The target is a YdhG-like domain-containing protein: MKSNTKVATSIDAYLEEVPEIPRKTLQKIRRTIRAAAPNATELISYQIPTFKQEYSLIAFAAFKNHCSVFTMSDAVMATLAKDLEPYDCKGITIHFPLDKALPAPLLKKIVQLRLVEDATRALTRDSKKKKK

The starting antibody Fv, with its heavy (HC) and light (LC) chains each numbered sequentially, is: VH: EVQLVQSGAEVKKPGSSVKVSCKASGGTLRNYIVNWVRQAPGQGLEWMGGITLIIDKANYAQKFQGRVTITADESTSTAYMELSSLRSEDTAVYFCAREGPDAPGDFEIWGQGTMVTVSS VL: QSVLTQPPSASGTPGLRVTISCSGSSSYIEDNIINWYQHLPGTAPKLLIHSDNKRPSGVPDRFSGSKSGTSASLAISGLQSEDEADYYCAAVNLSAGITVFGGGTKLTVL

Modelled complex:
Amino acid sequence: MKSNTKVATSIDAYLEEVPEIPRKTLQKIRRTIRAAAPNATELISYQIPTFKQEYSLIAFAAFKNHCSVFTMSDAVMATLAKDLEPYDCKGITIHFPLDKALPAPLLKKIVQLRLVEDATRALTRDSKKKKK
Amino acid sequence: EVQLVQSGAEVKKPGSSVKVSCKASGGTLRNYIVNWVRQAPGQGLEWMGGITLIIDKANYAQKFQGRVTITADESTSTAYMELSSLRSEDTAVYFCAREGPDAPGDFEIWGQGTMVTVSS
Amino acid sequence: QSVLTQPPSASGTPGLRVTISCSGSSSYIEDNIINWYQHLPGTAPKLLIHSDNKRPSGVPDRFSGSKSGTSASLAISGLQSEDEADYYCAAVNLSAGITVFGGGTKLTVL
């Protein structure tokens, strides 16, 4: 399984294979997420750079013609609909240019909302496991 | 509560193809991986492949590479598995499964299974 | 055959403990997530253990999982007649998105 040498196993390894312009853009995305979610861990999940606390919080990737952030939440997309008007959004996905990161304040809002949802979901899970 | 409902049983001739559907209700496939697992009579569970919906990318077990195609239609919350060049050995129950809320990569939510019989 | 090796069968006595092993290379056991599934004929498989040793909601605490080196184990304590089923380990390479099942173990409760 780990012998699949074509799949990055860390965000650093993923970014080394991204062309320079989107790599710099995604480094800004990564730094903003780290700052907003300092207790989250980084991983690659199903070939996508991902931040996880109790659950997957937020993910990002580079594509041929754009970059994307995946909010993992319809509720976050709805809450921030006005702020997201300038961006091409599909479901829980926000597309942005290869050379222009999402503004740090917007990304911070996304992460903050996701952290609340993550904590709430974990409390519900913990109640079920204790069979209260 | 999320349920996965699969298409009905199929009887196929060798050399043909089958396409099995897996529709989510009461929830979404969007943020998850949908996997396909089969069990031939008297045999164990066998992972065939899975699709990561948010990037529209499928990964396949080596055994099925070139014969299996896994796709999804997010607008209908439906995943599909198509197996081509069918042989009698492909007679099996085919399951779809989605990861659960607690851990990525687990198969917590399962469809009911679809029997595919390949006979001449 | 699977790269994850399970004994084809196991048996246990009601009220006692049984373990089912799952072995492979370190790249299949230590480096991956190990999950366990119960499969009753005629039904869909059921997740028993995820993330090596965690129980999903609704799975009794008499089921436990462990992992060390090139081996993983499912333990069932207080064995009951309804535990008679097939049991599968599965290894998940999360970054690649690839899963492999073991060959399965048919558990008989005597």

All structures and binding outcomes here are computational estimates, and none has been measured.

Once LC L94F is introduced, the binder is predicted to hold the target more loosely. The leucine rests against the target's Ser45 and Tyr46 and makes a backbone hydrogen bond with Tyr46. Phenylalanine keeps both Tyr46 interactions but loses Ser45, suggesting that a flat ring fits here less well than a branched chain.

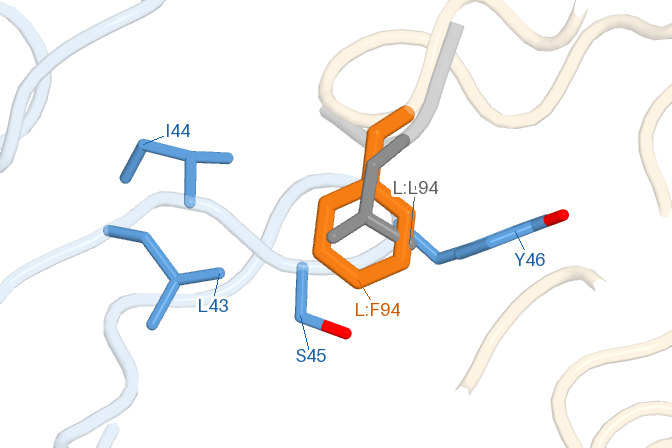
LC L94F beside target Leu43, Ile44, Ser45 and Tyr46, with the old side chain gray, the new one orange and target residues blue. In every panel, a dashed line is a polar contact in that particular model; only those that persist from model to model count as bonds in the text.

As for HC T52G, predicted binding ends up far worse. The threonine only grazes target Tyr46 and Ile48, yet with glycine the complex cannot be modelled reliably. Those faint contacts hardly explain the loss; glycine may loosen the CDR-H2 loop.

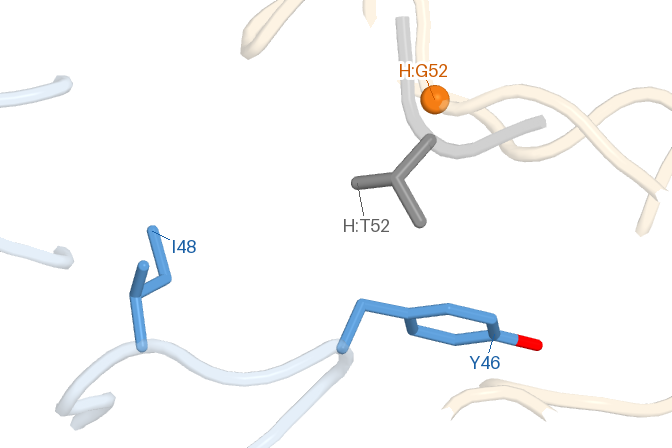
HC T52G with target Tyr46 and Ile48.

Carrying LC S57R/A96V, the binder is expected to attach less firmly. LC Ser57 just brushes target Lys128, whereas arginine presses against it, bringing two positive charges together. LC Val96 keeps alanine's contact with target Val7 and its backbone hydrogen bond to Gln47. Repulsion is plausible, but either mutation could be responsible.

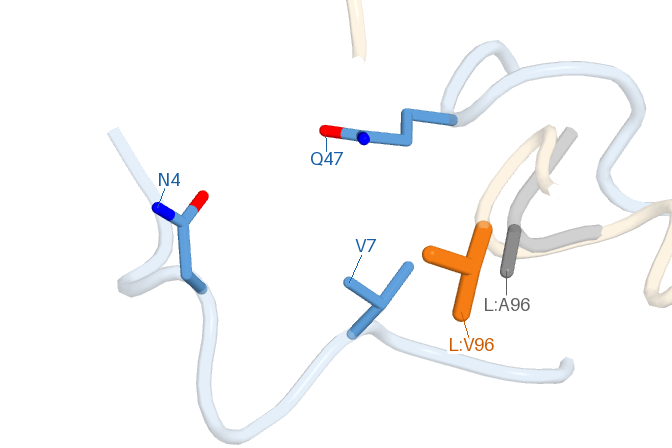
LC A96V with target Asn4, Val7 and Gln47.

The sequence containing HC I54K/LC A96F is predicted to bind far more loosely, and yields no trustworthy structure of the complex. HC Ile54 normally sits against target Ile48, Phe70 and Ile92, a hydrophobic patch where burying lysine's charge should be costly. The bulky LC Phe96 may also crowd target Val7.

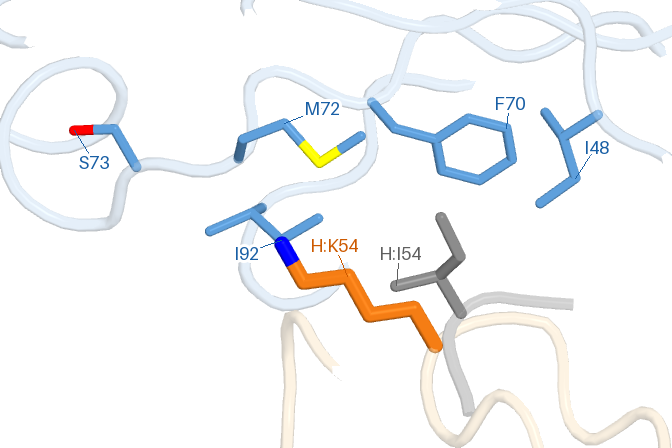
HC I54K laid onto the earlier design's pose, with target Ile48, Phe70, Met72 and Ile92.

With HC I54L in place, the binder is predicted to bind about as before. Leucine keeps target Phe70 and Ile92 and trades Ile48 for Met72, so the patch seems to tolerate another aliphatic shape. The starting sequence remains the working design.

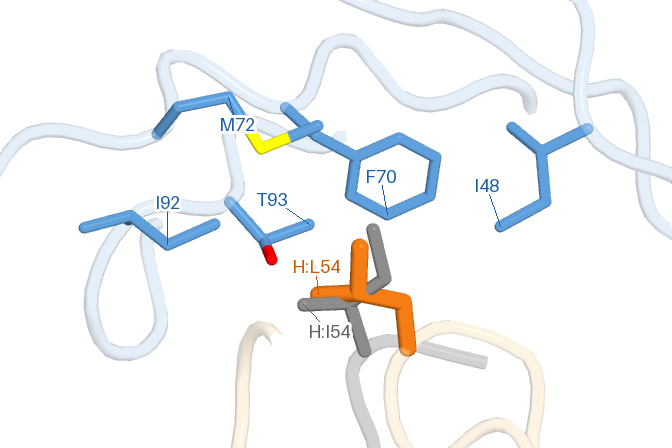
HC I54L with target Ile48, Phe70, Met72 and Ile92.

For HC I33N/LC R55K, computed binding comes out about the same. HC Asn33 lies against target Tyr46 as the isoleucine does, and LC Lys55, like the arginine, scarcely reaches target Lys129. LC Ile98 picks up target Ser3 without evident benefit, and neither mutation is kept.

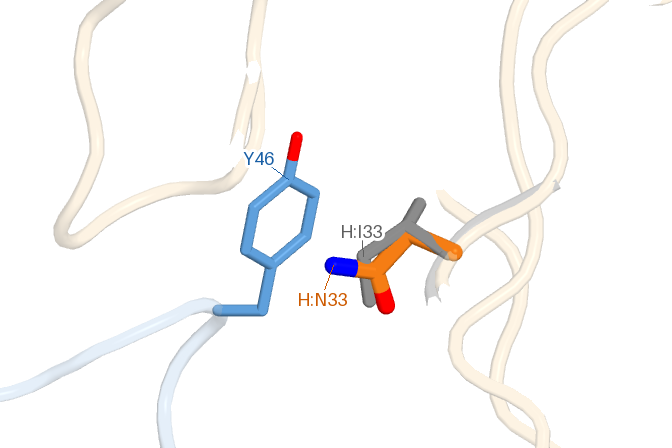
HC I33N with target Tyr46.

Carrying LC S57G/V92I, the binder is expected to attach more firmly. LC Ser57 and LC Val92 only skim target Lys128 and Tyr46, respectively, and their replacements make no lasting contact. The gains appear on the other chain: HC Asn31 meets target Ile92, HC Pro101 meets target Met72, and the HC Gly105 backbone hydrogen-bonds to target Tyr46. The effect looks indirect and cannot be assigned to either mutation alone. Both enter the working design.

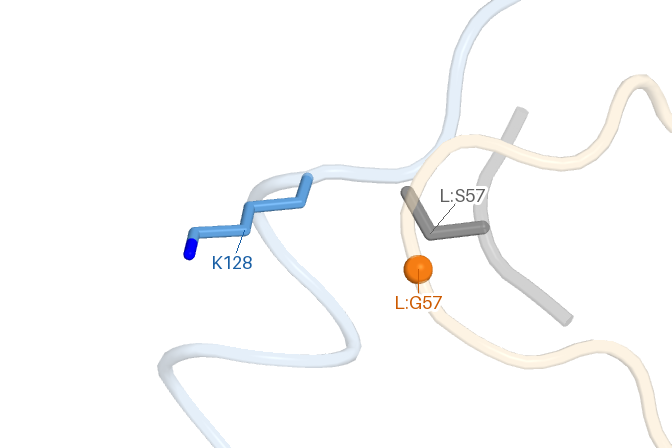
LC S57G with target Lys128.

The sequence containing HC T52N is predicted to bind more loosely than this new working design. Where threonine hardly touches the target, asparagine hydrogen-bonds to Ser45 and leans on Tyr46. However, the binder shifts, separating HC Arg30 from target Gly91 and HC Asp102 from target Ser56. Together with the glycine result, this suggests that threonine helps position the binder.

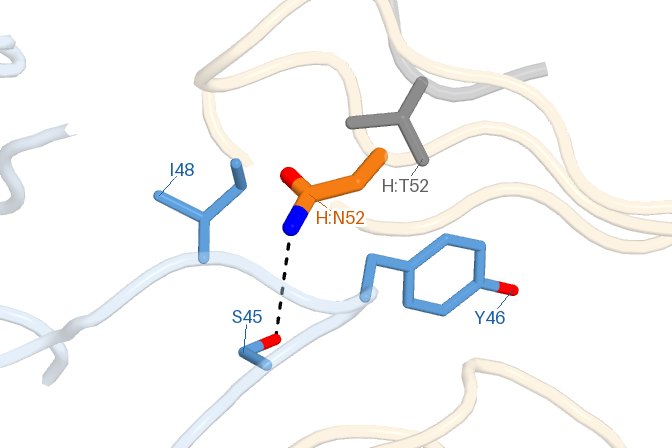
HC T52N with target Ser45, Tyr46 and Ile48.

Once HC R30P/G105M is introduced, modelled binding weakens. Proline gives up the arginine's contacts with target Lys90 and Gly91. Methionine keeps the backbone hydrogen bond to target Tyr46 and adds packing there, as does HC Glu99. Meanwhile the pose moves, and HC Asn31, Pro101 and Asp102 lose interactions with target Ile92, Met72 and Ser56, respectively. These losses apparently outweigh the added packing.

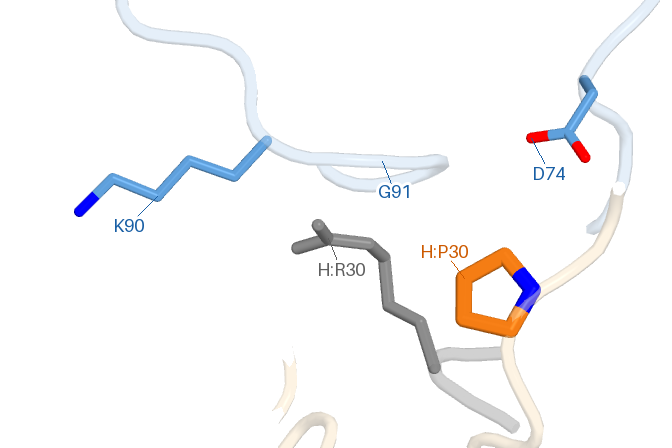
HC R30P with target Asp74, Lys90 and Gly91.

As for HC G100F, the binder ends up with far better predicted binding. Glycine has no stable contact, while phenylalanine lies against target Met72, whose flexible, sulfur-containing side chain suits an aromatic ring. The binder resettles: HC Asn31 gains contact with target Gly91 and a hydrogen bond to the Ile92 backbone, and LC Ser27 reaches target Lys2. HC Asp102 loses a salt bridge to target Arg114, seemingly an affordable price. This becomes the working design.

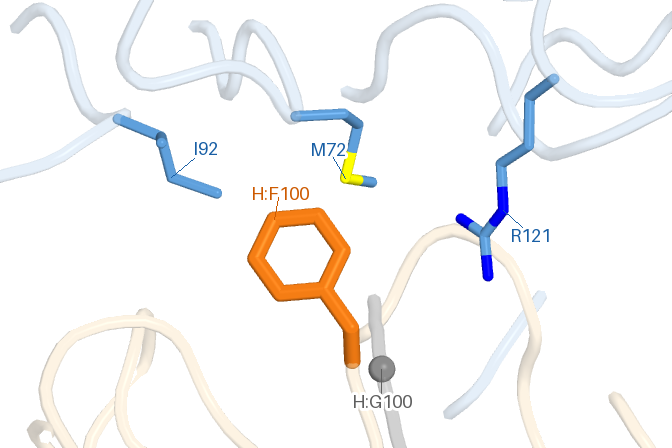
HC G100F with target Met72, Ile92 and Arg121.

Carrying HC F100T, the binder is expected to hold on less firmly. Threonine exchanges the packing against target Met72 for a hydrogen bond to Arg121. HC Pro101 gains target Ile92 and the salt bridge to Arg114 returns, but LC Ser27 and Ser95 lose target Lys2 and Thr9. The polar gains appear to be a poor substitute for the ring.

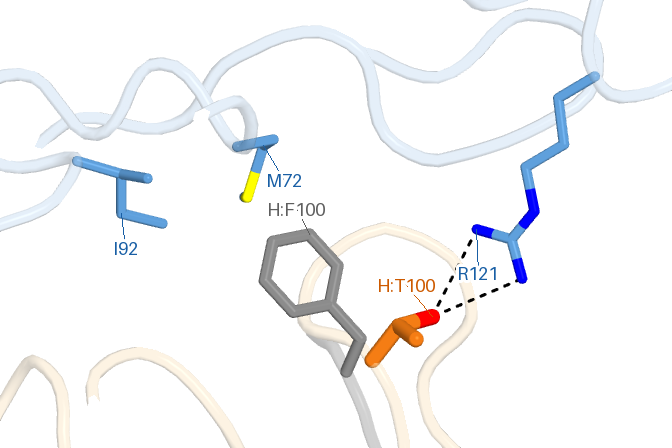
HC F100T with target Met72, Ile92 and Arg121.

The sequence containing HC K57S/D106W is computed to bind more loosely. Serine, like lysine, only grazes target Gln47. Tryptophan reaches target Arg125, where aspartate has no steady partner. Although aromatic rings often pair well with arginine, the binder shifts, LC Ser27 leaves target Lys2, and LC Ala96 loses its backbone hydrogen bond to target Gln47. The two mutations' effects cannot be separated.

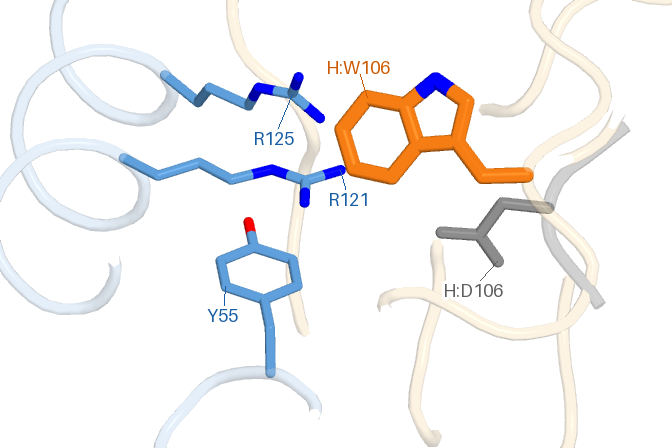
HC D106W with target Tyr55, Arg121 and Arg125.

Once HC N31S/P101S is made, the predicted grip loosens. The asparagine hydrogen-bonds to target Asp74 and the Ile92 backbone while nestling against Gly91 and Ile92, and the proline rests on target Met72. The serines make only glancing contacts, and HC Phe100 also loses Met72, perhaps because the rigid proline normally holds it in place.

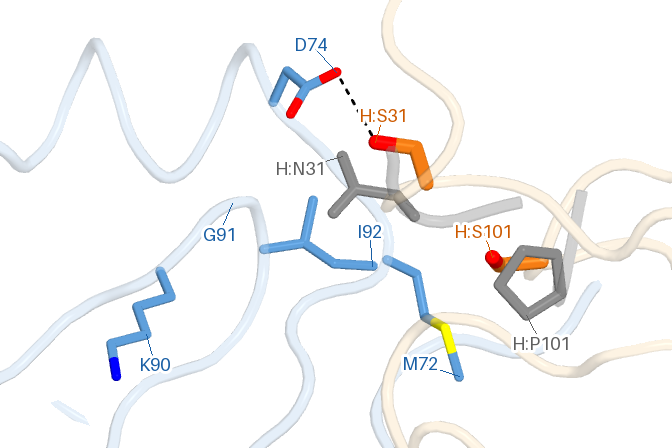
HC N31S/P101S with target Met72, Asp74, Gly91 and Ile92.

As for LC A96I, predicted binding ends up worse. Isoleucine retains the backbone hydrogen bond to target Gln47 and adds contact with Val7. Elsewhere, the salt bridge to target Arg114 returns, but HC Phe100 and Pro101 both come off target Met72, and LC Ser27 off target Lys2. Extra bulk here may nudge the binder away from more valuable contacts.

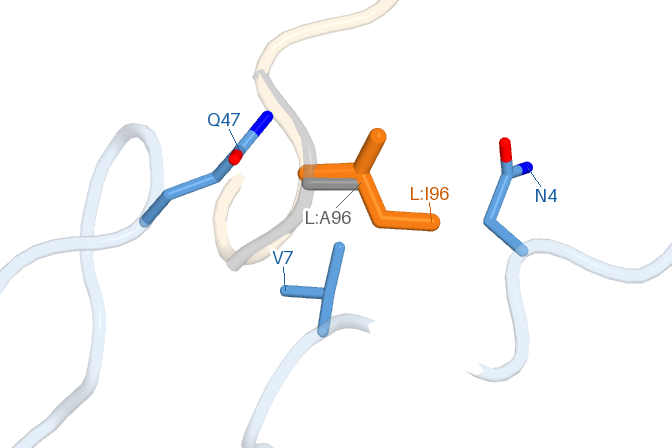
LC A96I with target Asn4, Val7 and Gln47.

The best design overall, predicted to bind far better than the start, carries HC G100F and LC S57G/V92I: VH: EVQLVQSGAEVKKPGSSVKVSCKASGGTLRNYIVNWVRQAPGQGLEWMGGITLIIDKANYAQKFQGRVTITADESTSTAYMELSSLRSEDTAVYFCAREFPDAPGDFEIWGQGTMVTVSS VL: QSVLTQPPSASGTPGLRVTISCSGSSSYIEDNIINWYQHLPGTAPKLLIHSDNKRPGGVPDRFSGSKSGTSASLAISGLQSEDEADYYCAAINLSAGITVFGGGTKLTVL

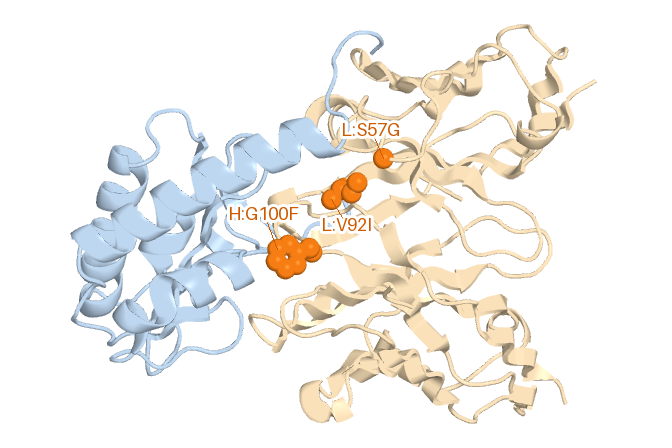
The final complex, with the target pale blue, the binder pale orange and side chains that differ from the start as orange spheres.

For this target, the predictions favor hydrophobic cover in two places: an aromatic ring at HC 100 beside HC Pro101 on target Met72, and aliphatic side chains at HC 54 and 55 on the target's Ile48, Phe63, Phe70 and Ile92. Isoleucine and leucine serve about equally at HC 54. The favored polar anchors are HC Asn31, bonding to target Asp74 and the Ile92 backbone, and HC Asp102, pairing with target Arg121 and the Ser56 backbone. LC Leu94, Ser95 and Ala96 use their backbones to hydrogen-bond with target Tyr46 and Gln47, with leucine preferred at LC 94 and a small side chain at LC 96. HC Thr52 and the LC Gly57/Ile92 pair are worth keeping despite little direct contact.

The predictions argue against a ring at LC 94, more bulk at LC 96 and threonine at HC 100. Less certainly, since they are tested only in pairs, they disfavor lysine at HC 54, arginine at LC 57, proline at HC 30 and serines at HC 31 and 101. A new local contact often comes with losses elsewhere, so judge each mutation across the whole modelled interface.